Scientist: The starting design is a nanobody against the alphaproteobacterial UPF0102 protein EON61_06340.

The target sequence is: MRRLRERKGRRAENAAALWLQMKGYRILDRRARTPACEIDLIATKKNMLAFVEVKMRSRHETALESVTPGLRRRIEQAARIWTTSRHKLQNHNWRFDIVLMSPGRLPRHMPDAWRAEN

The nanobody sequence is: QVQLVESGGGLVQPGGSLRLSCAASGFTLSTDITGWFRQDPGKEREFVAALNKSGSLTAYADSVKGRFTISRDNAKNTLYLQMNNPKPEDTAVYYCARLKDDDDSDDDDDFFYWGQGTQVTVSS

In silico complex, binder last:
Amino acid sequence: MRRLRERKGRRAENAAALWLQMKGYRILDRRARTPACEIDLIATKKNMLAFVEVKMRSRHETALESVTPGLRRRIEQAARIWTTSRHKLQNHNWRFDIVLMSPGRLPRHMPDAWRAEN
Amino acid sequence: QVQLVESGGGLVQPGGSLRLSCAASGFTLSTDITGWFRQDPGKEREFVAALNKSGSLTAYADSVKGRFTISRDNAKNTLYLQMNNPKPEDTAVYYCARLKDDDDSDDDDDFFYWGQGTQVTVSS
Repeated sequence: MRRLRERKGRRAENAAALWLQMKGYRILDRRARTPACEIDLIATKKNMLAFVEVKMRSRHETALESVTPGLRRRIEQAARIWTTSRHKLQNHNWRFDIVLMSPGRLPRHMPDAWRAEN
Repeated sequence: QVQLVESGGGLVQPGGSLRLSCAASGFTLSTDITGWFRQDPGKEREFVAALNKSGSLTAYADSVKGRFTISRDNAKNTLYLQMNNPKPEDTAVYYCARLKDDDDSDDDDDFFYWGQGTQVTVSS
């Protein structure tokens, strides 16, 4: 993978984090590594615990088309692992969010973009 | 009854400076995220700068970072954009915007109230 694409991904992640903070979220973790996958951002607002995937996309794609069912399952597993050691967060309501980043436009925050299936 | 009225546009030389103002009425600027966008005819509206409710956090487009500064005067209910060292690429109609804060929105579109715009022309 080229270094330029990695730096663009970190810039997009930082911009998404700032946008969530402007909306009143507190960022709990960034690029949270777990055995299941890396979660781009983990944020909280009120009693919500949001596990956030950051995507660079054109503004016309749906968010769910950009996050495959396999990736969703890995993020759900990662969220479970990350939360296990954080007892104060056990009572929070989980939410899986997407933030779409587009050049020249505001980030598009899509709360509750998918739900964990039982 | 919500109004956003931009002013302060005009012709500016590269390397000069210009200050845009946005007078708000019908709402208090500090109750929402507010900001500046710009647009040339036939192009999509481009994000320039934003300020959160408390004024403690700002966001800038990469193309203007370090040159433009957003600020607010709560007593005058006025939002500002200080444009330092403008470039020909900054030529556009500049719009003041209010982003309605809606955590529970089912609509994926950003919900903006817009002003009429003010033209900024950076000569070559």

How does it sit?

Colleague: Every structure and binding outcome here is computed rather than measured. Numbering runs sequentially along each chain, with no antibody scheme. The binder's Ile33 in CDR1, Asn52 and Leu57 in CDR2, and Leu99 in CDR3 meet a target helix bearing Trp19, Gln21, Met22 and Lys23. Its framework residues Phe37, Glu44 and Phe47, along with Phe112 in CDR3, meet the target loop from Gly104 to Leu106. Also in CDR3, Asp103 and Asp108 form salt bridges with target Lys45 and Arg108.

Scientist: Taking that as the baseline, binder Asn52 rests against target Met22. What does Asn52Ile do to complex formation?

Colleague: It is predicted to be strongly disfavoured, with no reliable pose. A hydrophobic group seems a natural partner for methionine, but isoleucine branches near the backbone and may not fit.

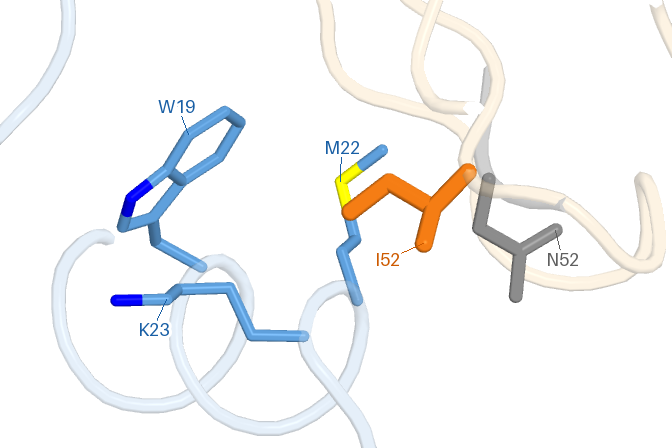
Asn52Ile is overlaid on the earlier pose, with the old side chain gray, the new one orange, and target Trp19, Met22 and Lys23 blue. Each close-up shows one of several predicted models, with close polar atoms joined by dashes; the text follows the consensus of the predictions, so the two can differ.

Scientist: Binder Leu57 lies against target Gln21 and Met22. Is Leu57Pro a weaker or stronger partner?

Colleague: Much weaker, by prediction, and its placement is uncertain. Proline shortens the hydrophobic reach and constrains the backbone, which could distort CDR2.

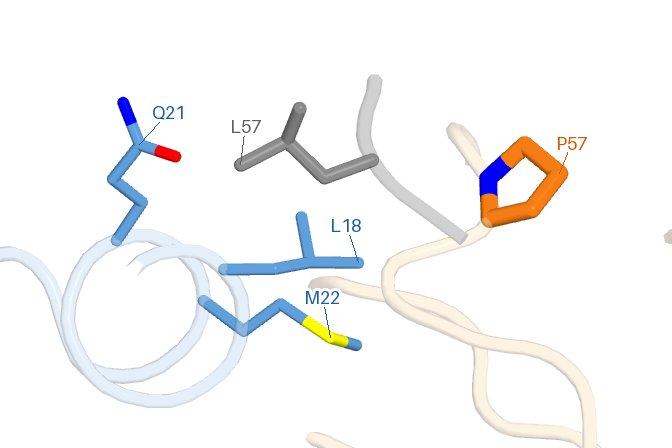
Leu57Pro is overlaid on the earlier pose beside target Leu18, Gln21 and Met22.

Scientist: Ala59 in CDR2 only grazes target Leu18 and Met22. Would ordering Ala59His give me a better binder?

Colleague: No, a far worse one is expected, without a settled pose. Histidine's rigid ring may be hard to accommodate against the helix.

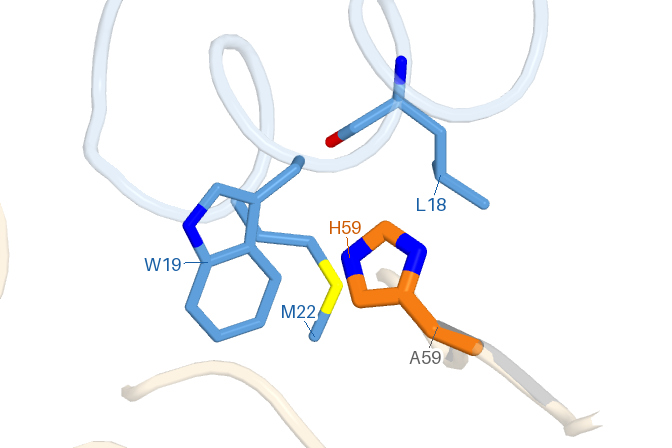
Ala59His is overlaid on the earlier pose beside target Leu18, Trp19 and Met22.

Scientist: How does Leu57Arg change affinity, replacing the leucine against target Gln21 and Met22?

Colleague: Predicted affinity falls sharply, and no dependable arrangement emerges. A long, charged side chain is probably a poor substitute for leucine's compact hydrophobic surface.

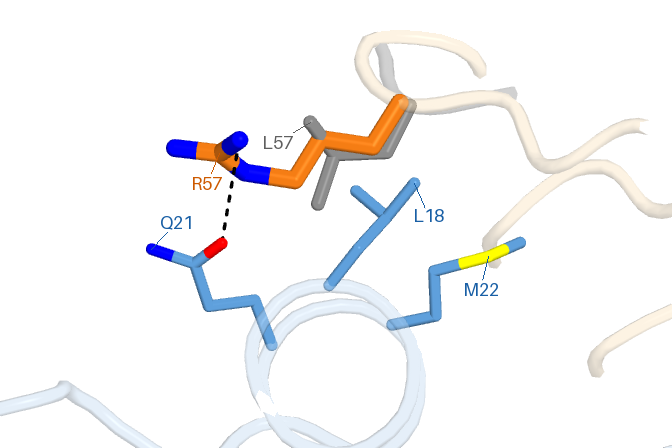
Leu57Arg is shown with target Leu18, Gln21 and Met22.

Scientist: At that same contact with target Gln21 and Met22, how does Leu57Tyr alter the interaction?

Colleague: The modelled interaction is greatly diminished, leaving the pose unresolved. Aromatic rings often suit methionine, but this one may be too bulky here.

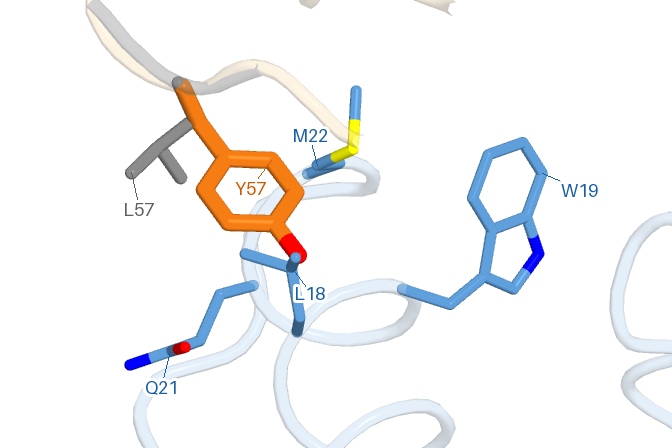
Leu57Tyr is overlaid on the earlier pose beside target Leu18, Trp19, Gln21 and Met22.

Scientist: Ala50 in CDR2 lightly brushes target Trp19 and Met22. What is the outlook for complex formation with Ala50Ser?

Colleague: Strongly disfavoured, the predictions say, with no convincing placement. The added hydroxyl might be shielded from water without finding a hydrogen-bond partner.

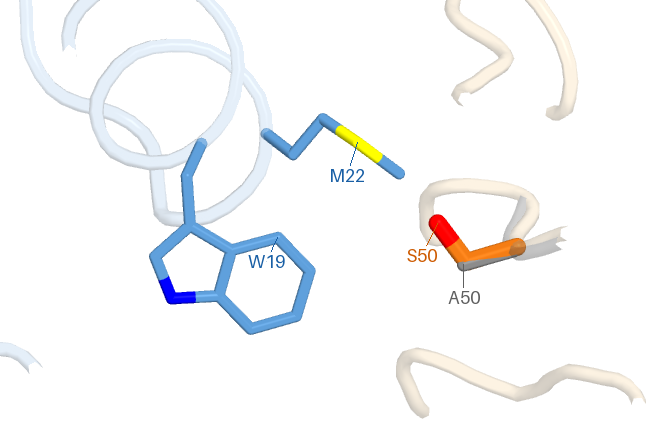
Ala50Ser is overlaid on the earlier pose beside target Trp19 and Met22.

Scientist: Binder Ile33 nestles against target Trp19, Met22 and Lys23. Is Ile33Tyr a weaker or stronger partner?

Colleague: It is computed to be much weaker, with no trustworthy pose. Tyrosine may overfill the space between CDR1 and the helix.

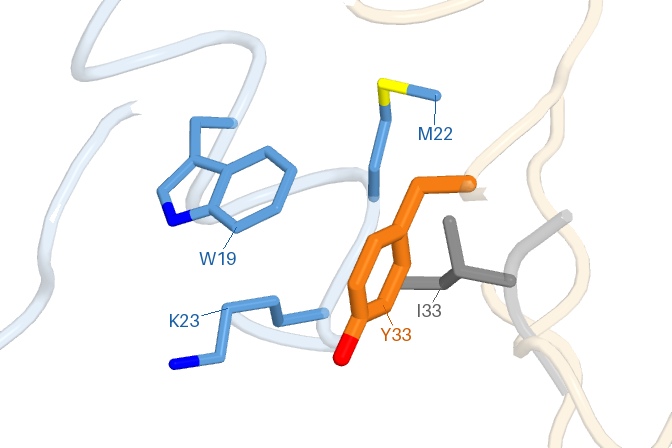
Ile33Tyr is shown with target Trp19, Met22 and Lys23.

Scientist: Leu51 in CDR2 hardly reaches target Met22. Would Leu51Gly give me a better binder?

Colleague: No, this candidate is predicted to be far worse and has no clear placement. So slight a contact doesn't explain that, though glycine may loosen the structure supporting CDR2.

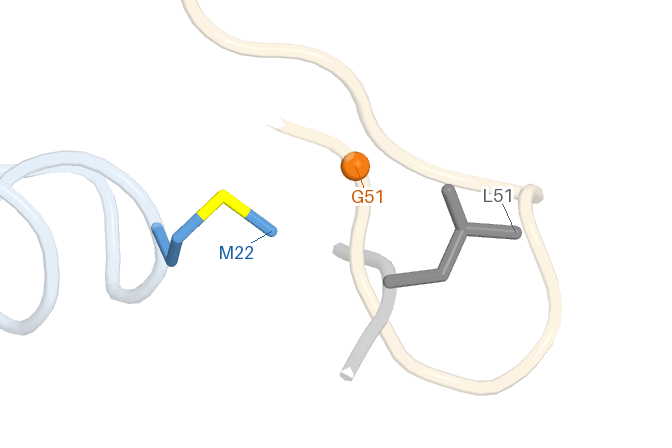
Leu51Gly is shown with target Met22.

Scientist: Binder Leu99 leans on target Trp19. How does Leu99Phe change affinity?

Colleague: Predicted affinity is about the same, so the baseline stays. Phenylalanine makes no consistent target contact, suggesting that leucine's contact is dispensable.

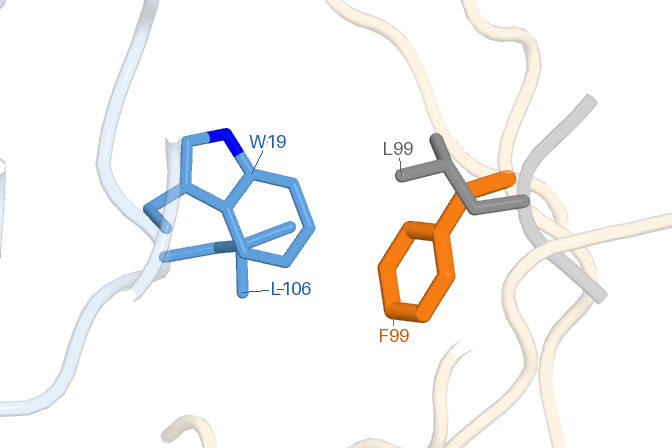
Leu99Phe is shown with target Trp19 and Leu106.

Scientist: And how does Leu99Trp, at that same contact with target Trp19, alter the interaction?

Colleague: The predicted interaction is diminished. The tryptophan touches target Trp19 and Leu106, but binder Asp108 loses its packing against target Arg108. The larger ring may shift CDR3, costing more than it adds.

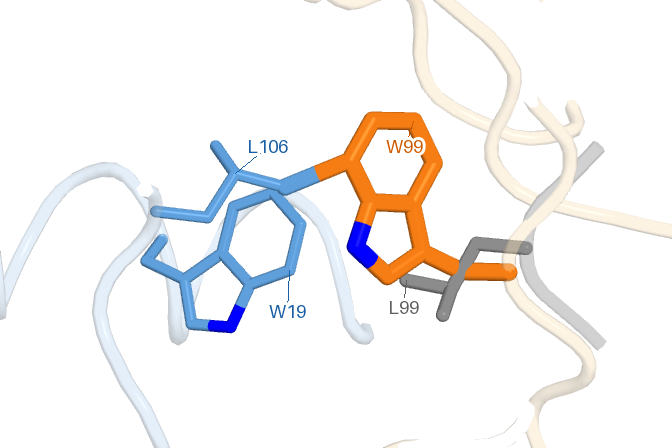
Leu99Trp is shown with target Trp19 and Leu106.

Scientist: Ile33Val shortens the side chain touching target Trp19, Met22 and Lys23. What happens to complex formation?

Colleague: It is predicted to be disfavoured. Valine keeps target Trp19 and Met22 but misses Lys23, while binder Asp108 loses both its packing and its salt bridge with target Arg108. Isoleucine's extra carbon may help seat the binder.

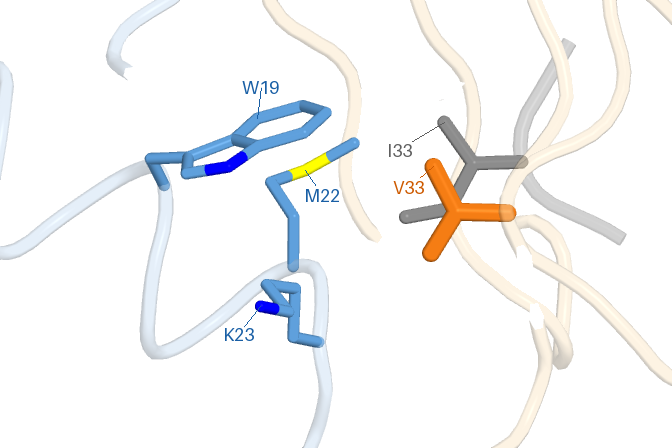
Ile33Val is shown with target Trp19, Met22 and Lys23.

Scientist: Ile33Leu puts an isomer against those same helix residues. Is it a weaker or stronger partner?

Colleague: Much weaker in the predictions, with the pose in doubt. Size and hydrophobicity hardly change, so the position of the branch probably matters.

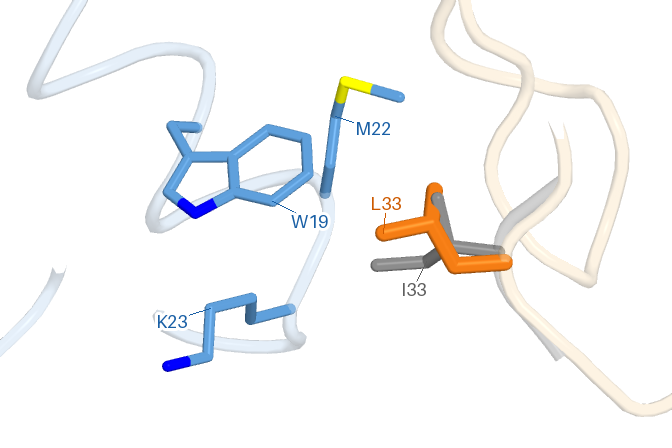
Ile33Leu is overlaid on the earlier pose beside target Trp19, Met22 and Lys23.

Scientist: That isoleucine touches target Lys23 as well as Trp19 and Met22. Would Ile33Asp be a better binder?

Colleague: No, it is expected to be far worse, and no credible complex emerges. Any attraction to the lysine is probably outweighed by placing a charge against tryptophan and methionine.

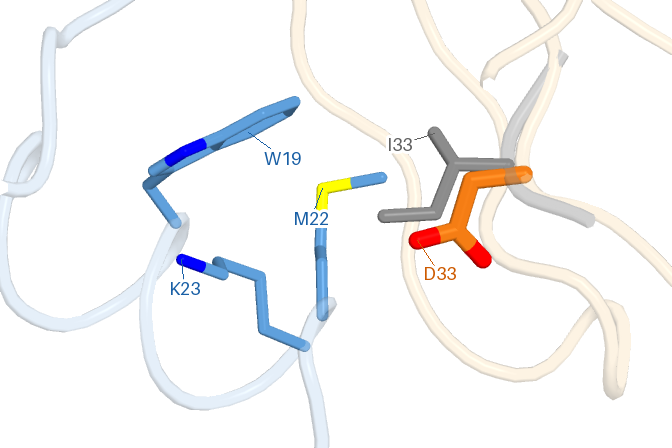
Ile33Asp is overlaid on the earlier pose beside target Trp19, Met22 and Lys23.

Scientist: Binder Asp108 lies against target Arg108 and forms a salt bridge with it. How does Asp108Trp change affinity?

Colleague: Computed affinity is roughly unchanged, so the starting design remains the baseline. Tryptophan rests on target Leu106 instead, and binder Ile33 loses its contact with target Trp19. The new hydrophobic contact may offset the losses.

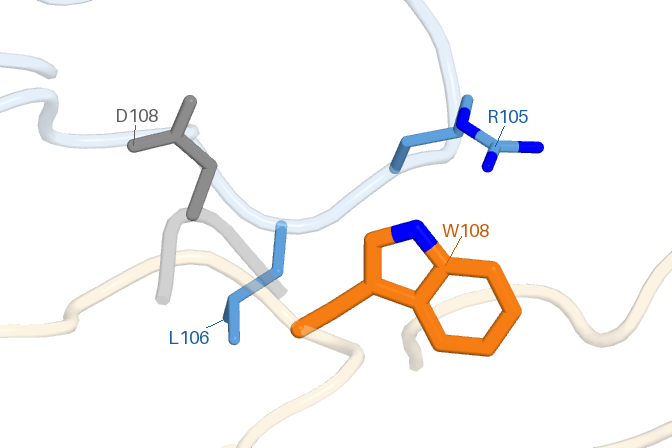
Asp108Trp is shown with target Arg105 and Leu106, the old binder overlaid on the new pose.

Scientist: Back at binder Ala59, which skims target Leu18 and Met22, how does Ala59Gln alter the interaction?

Colleague: The predicted interaction is enhanced, and this candidate becomes the baseline. Glutamine fits against target Leu18, Trp19 and Met22 and hydrogen-bonds to the backbone of Ala15 and Trp19. Its flexible chain probably delivers an amide where histidine's ring cannot fit.

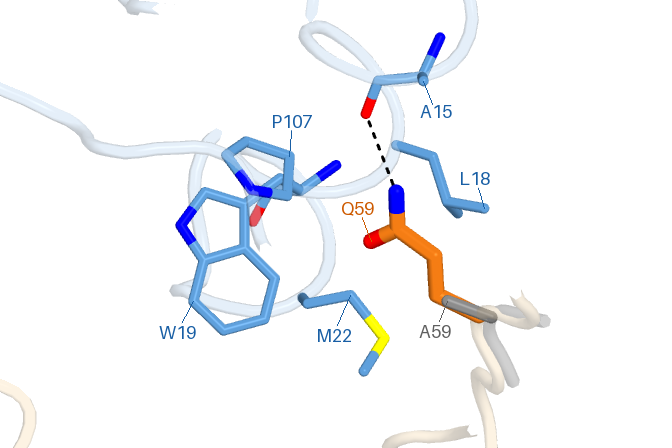
Ala59Gln is shown with target Ala15, Leu18, Trp19, Met22 and Pro107.

Scientist: In that baseline, Asp101 in CDR3 has no lasting target contact. What does Asp101Glu do to complex formation?

Colleague: It is predicted to be strongly disfavoured, with no well-defined pose. The contacts don't explain this, although the shorter aspartate might help shape CDR3.

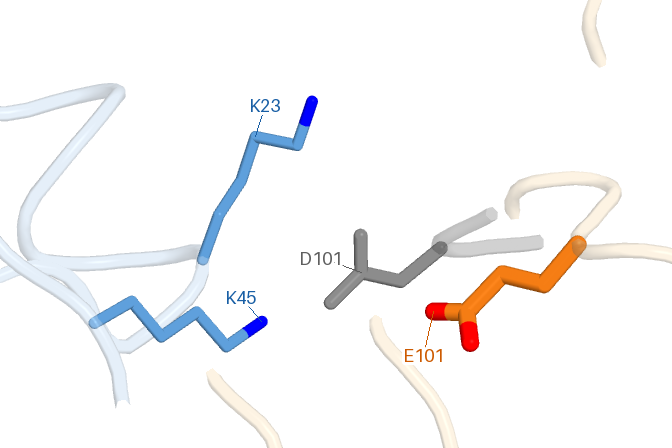
Asp101Glu is overlaid on the earlier pose with target Lys23 and Lys45.

Scientist: Asp106 in CDR3 just brushes target Pro111. Is Asp106Asn a weaker or stronger partner?

Colleague: Stronger, by prediction, so it joins Ala59Gln in the baseline. The asparagine sits against target Trp19 and His109 and hydrogen-bonds to Trp19 and the backbone of Pro107 and His109. Its own backbone also pairs with that of His109. Nearby, binder Asp107 now touches target Arg108, and binder Asp108 gains a salt bridge with target Arg105. Unlike a carboxylate, an amide can donate hydrogen bonds to backbone carbonyls, which probably lets this residue tuck in.

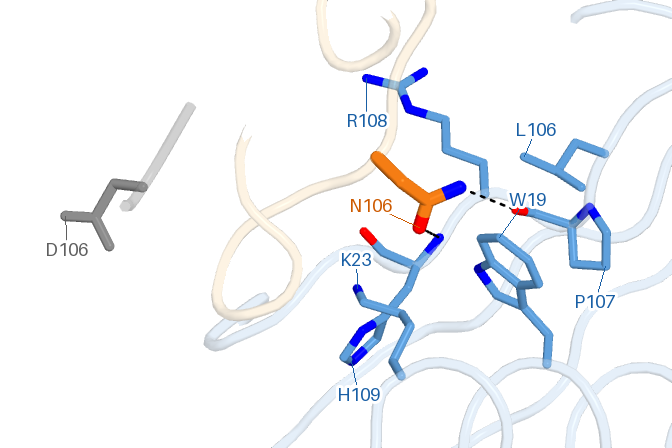
Asp106Asn is shown with target Trp19, Pro107, Arg108 and His109, the old binder overlaid on the new pose.

Scientist: Binder Leu57 still meets target Gln21 and Met22. Would ordering Leu57Ile give me a better binder than I have now?

Colleague: No, a worse one is predicted. Isoleucine keeps both contacts, but binder Gln59 loses its packing against target Met22. Moving the branch may disturb how these neighbours share the methionine.

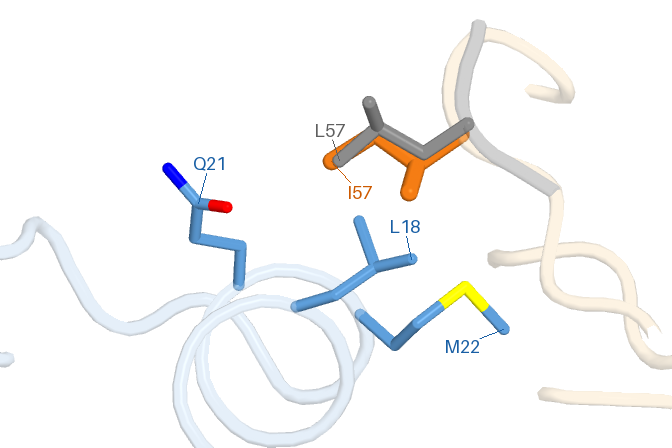
Leu57Ile is shown with target Leu18, Gln21 and Met22.

Scientist: Which design comes out best overall?

Colleague: The one carrying Ala59Gln and Asp106Asn. It is predicted to be a far better binder than the start, with a confidently modelled interface.

Its sequence is: QVQLVESGGGLVQPGGSLRLSCAASGFTLSTDITGWFRQDPGKEREFVAALNKSGSLTQYADSVKGRFTISRDNAKNTLYLQMNNPKPEDTAVYYCARLKDDDDSNDDDDFFYWGQGTQVTVSS

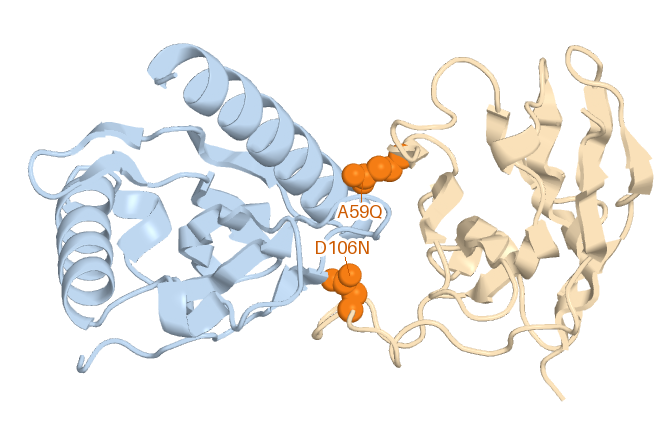
The whole final complex is shown with the target pale blue, the binder pale orange, and the Ala59Gln and Asp106Asn side chains as orange spheres.

Scientist: What does this target want from a binder?

Colleague: The predictions favour closely fitted side chains along the target helix: binder Ile33 against Trp19 and Lys23, Asn52 against Met22, and Leu57 against Gln21 and Met22. They also favour neutral amides at binder positions 59 and 106, where glutamine and asparagine combine packing with hydrogen bonds to the target backbone. Beyond the helix, the binder's aromatic Phe47 and Phe111 cover target Leu106, its acidic Glu44 and Asp108 pair with target Arg105, and its Asp103 pairs with target Lys45. Of that group, only position 108 is varied, and it tolerates tryptophan in the starting design.

The predictions argue against rings at binder positions 33, 57 and 59, charge at 33 or 57, isoleucine at 52, serine at 50 and tryptophan at 99. They favour keeping Leu51 and Asp101 despite their having little or no target contact. Even swapping leucine and isoleucine at 33 or 57 lowers predicted binding, so a replacement against this helix appears to need the shape to match as well as the chemistry.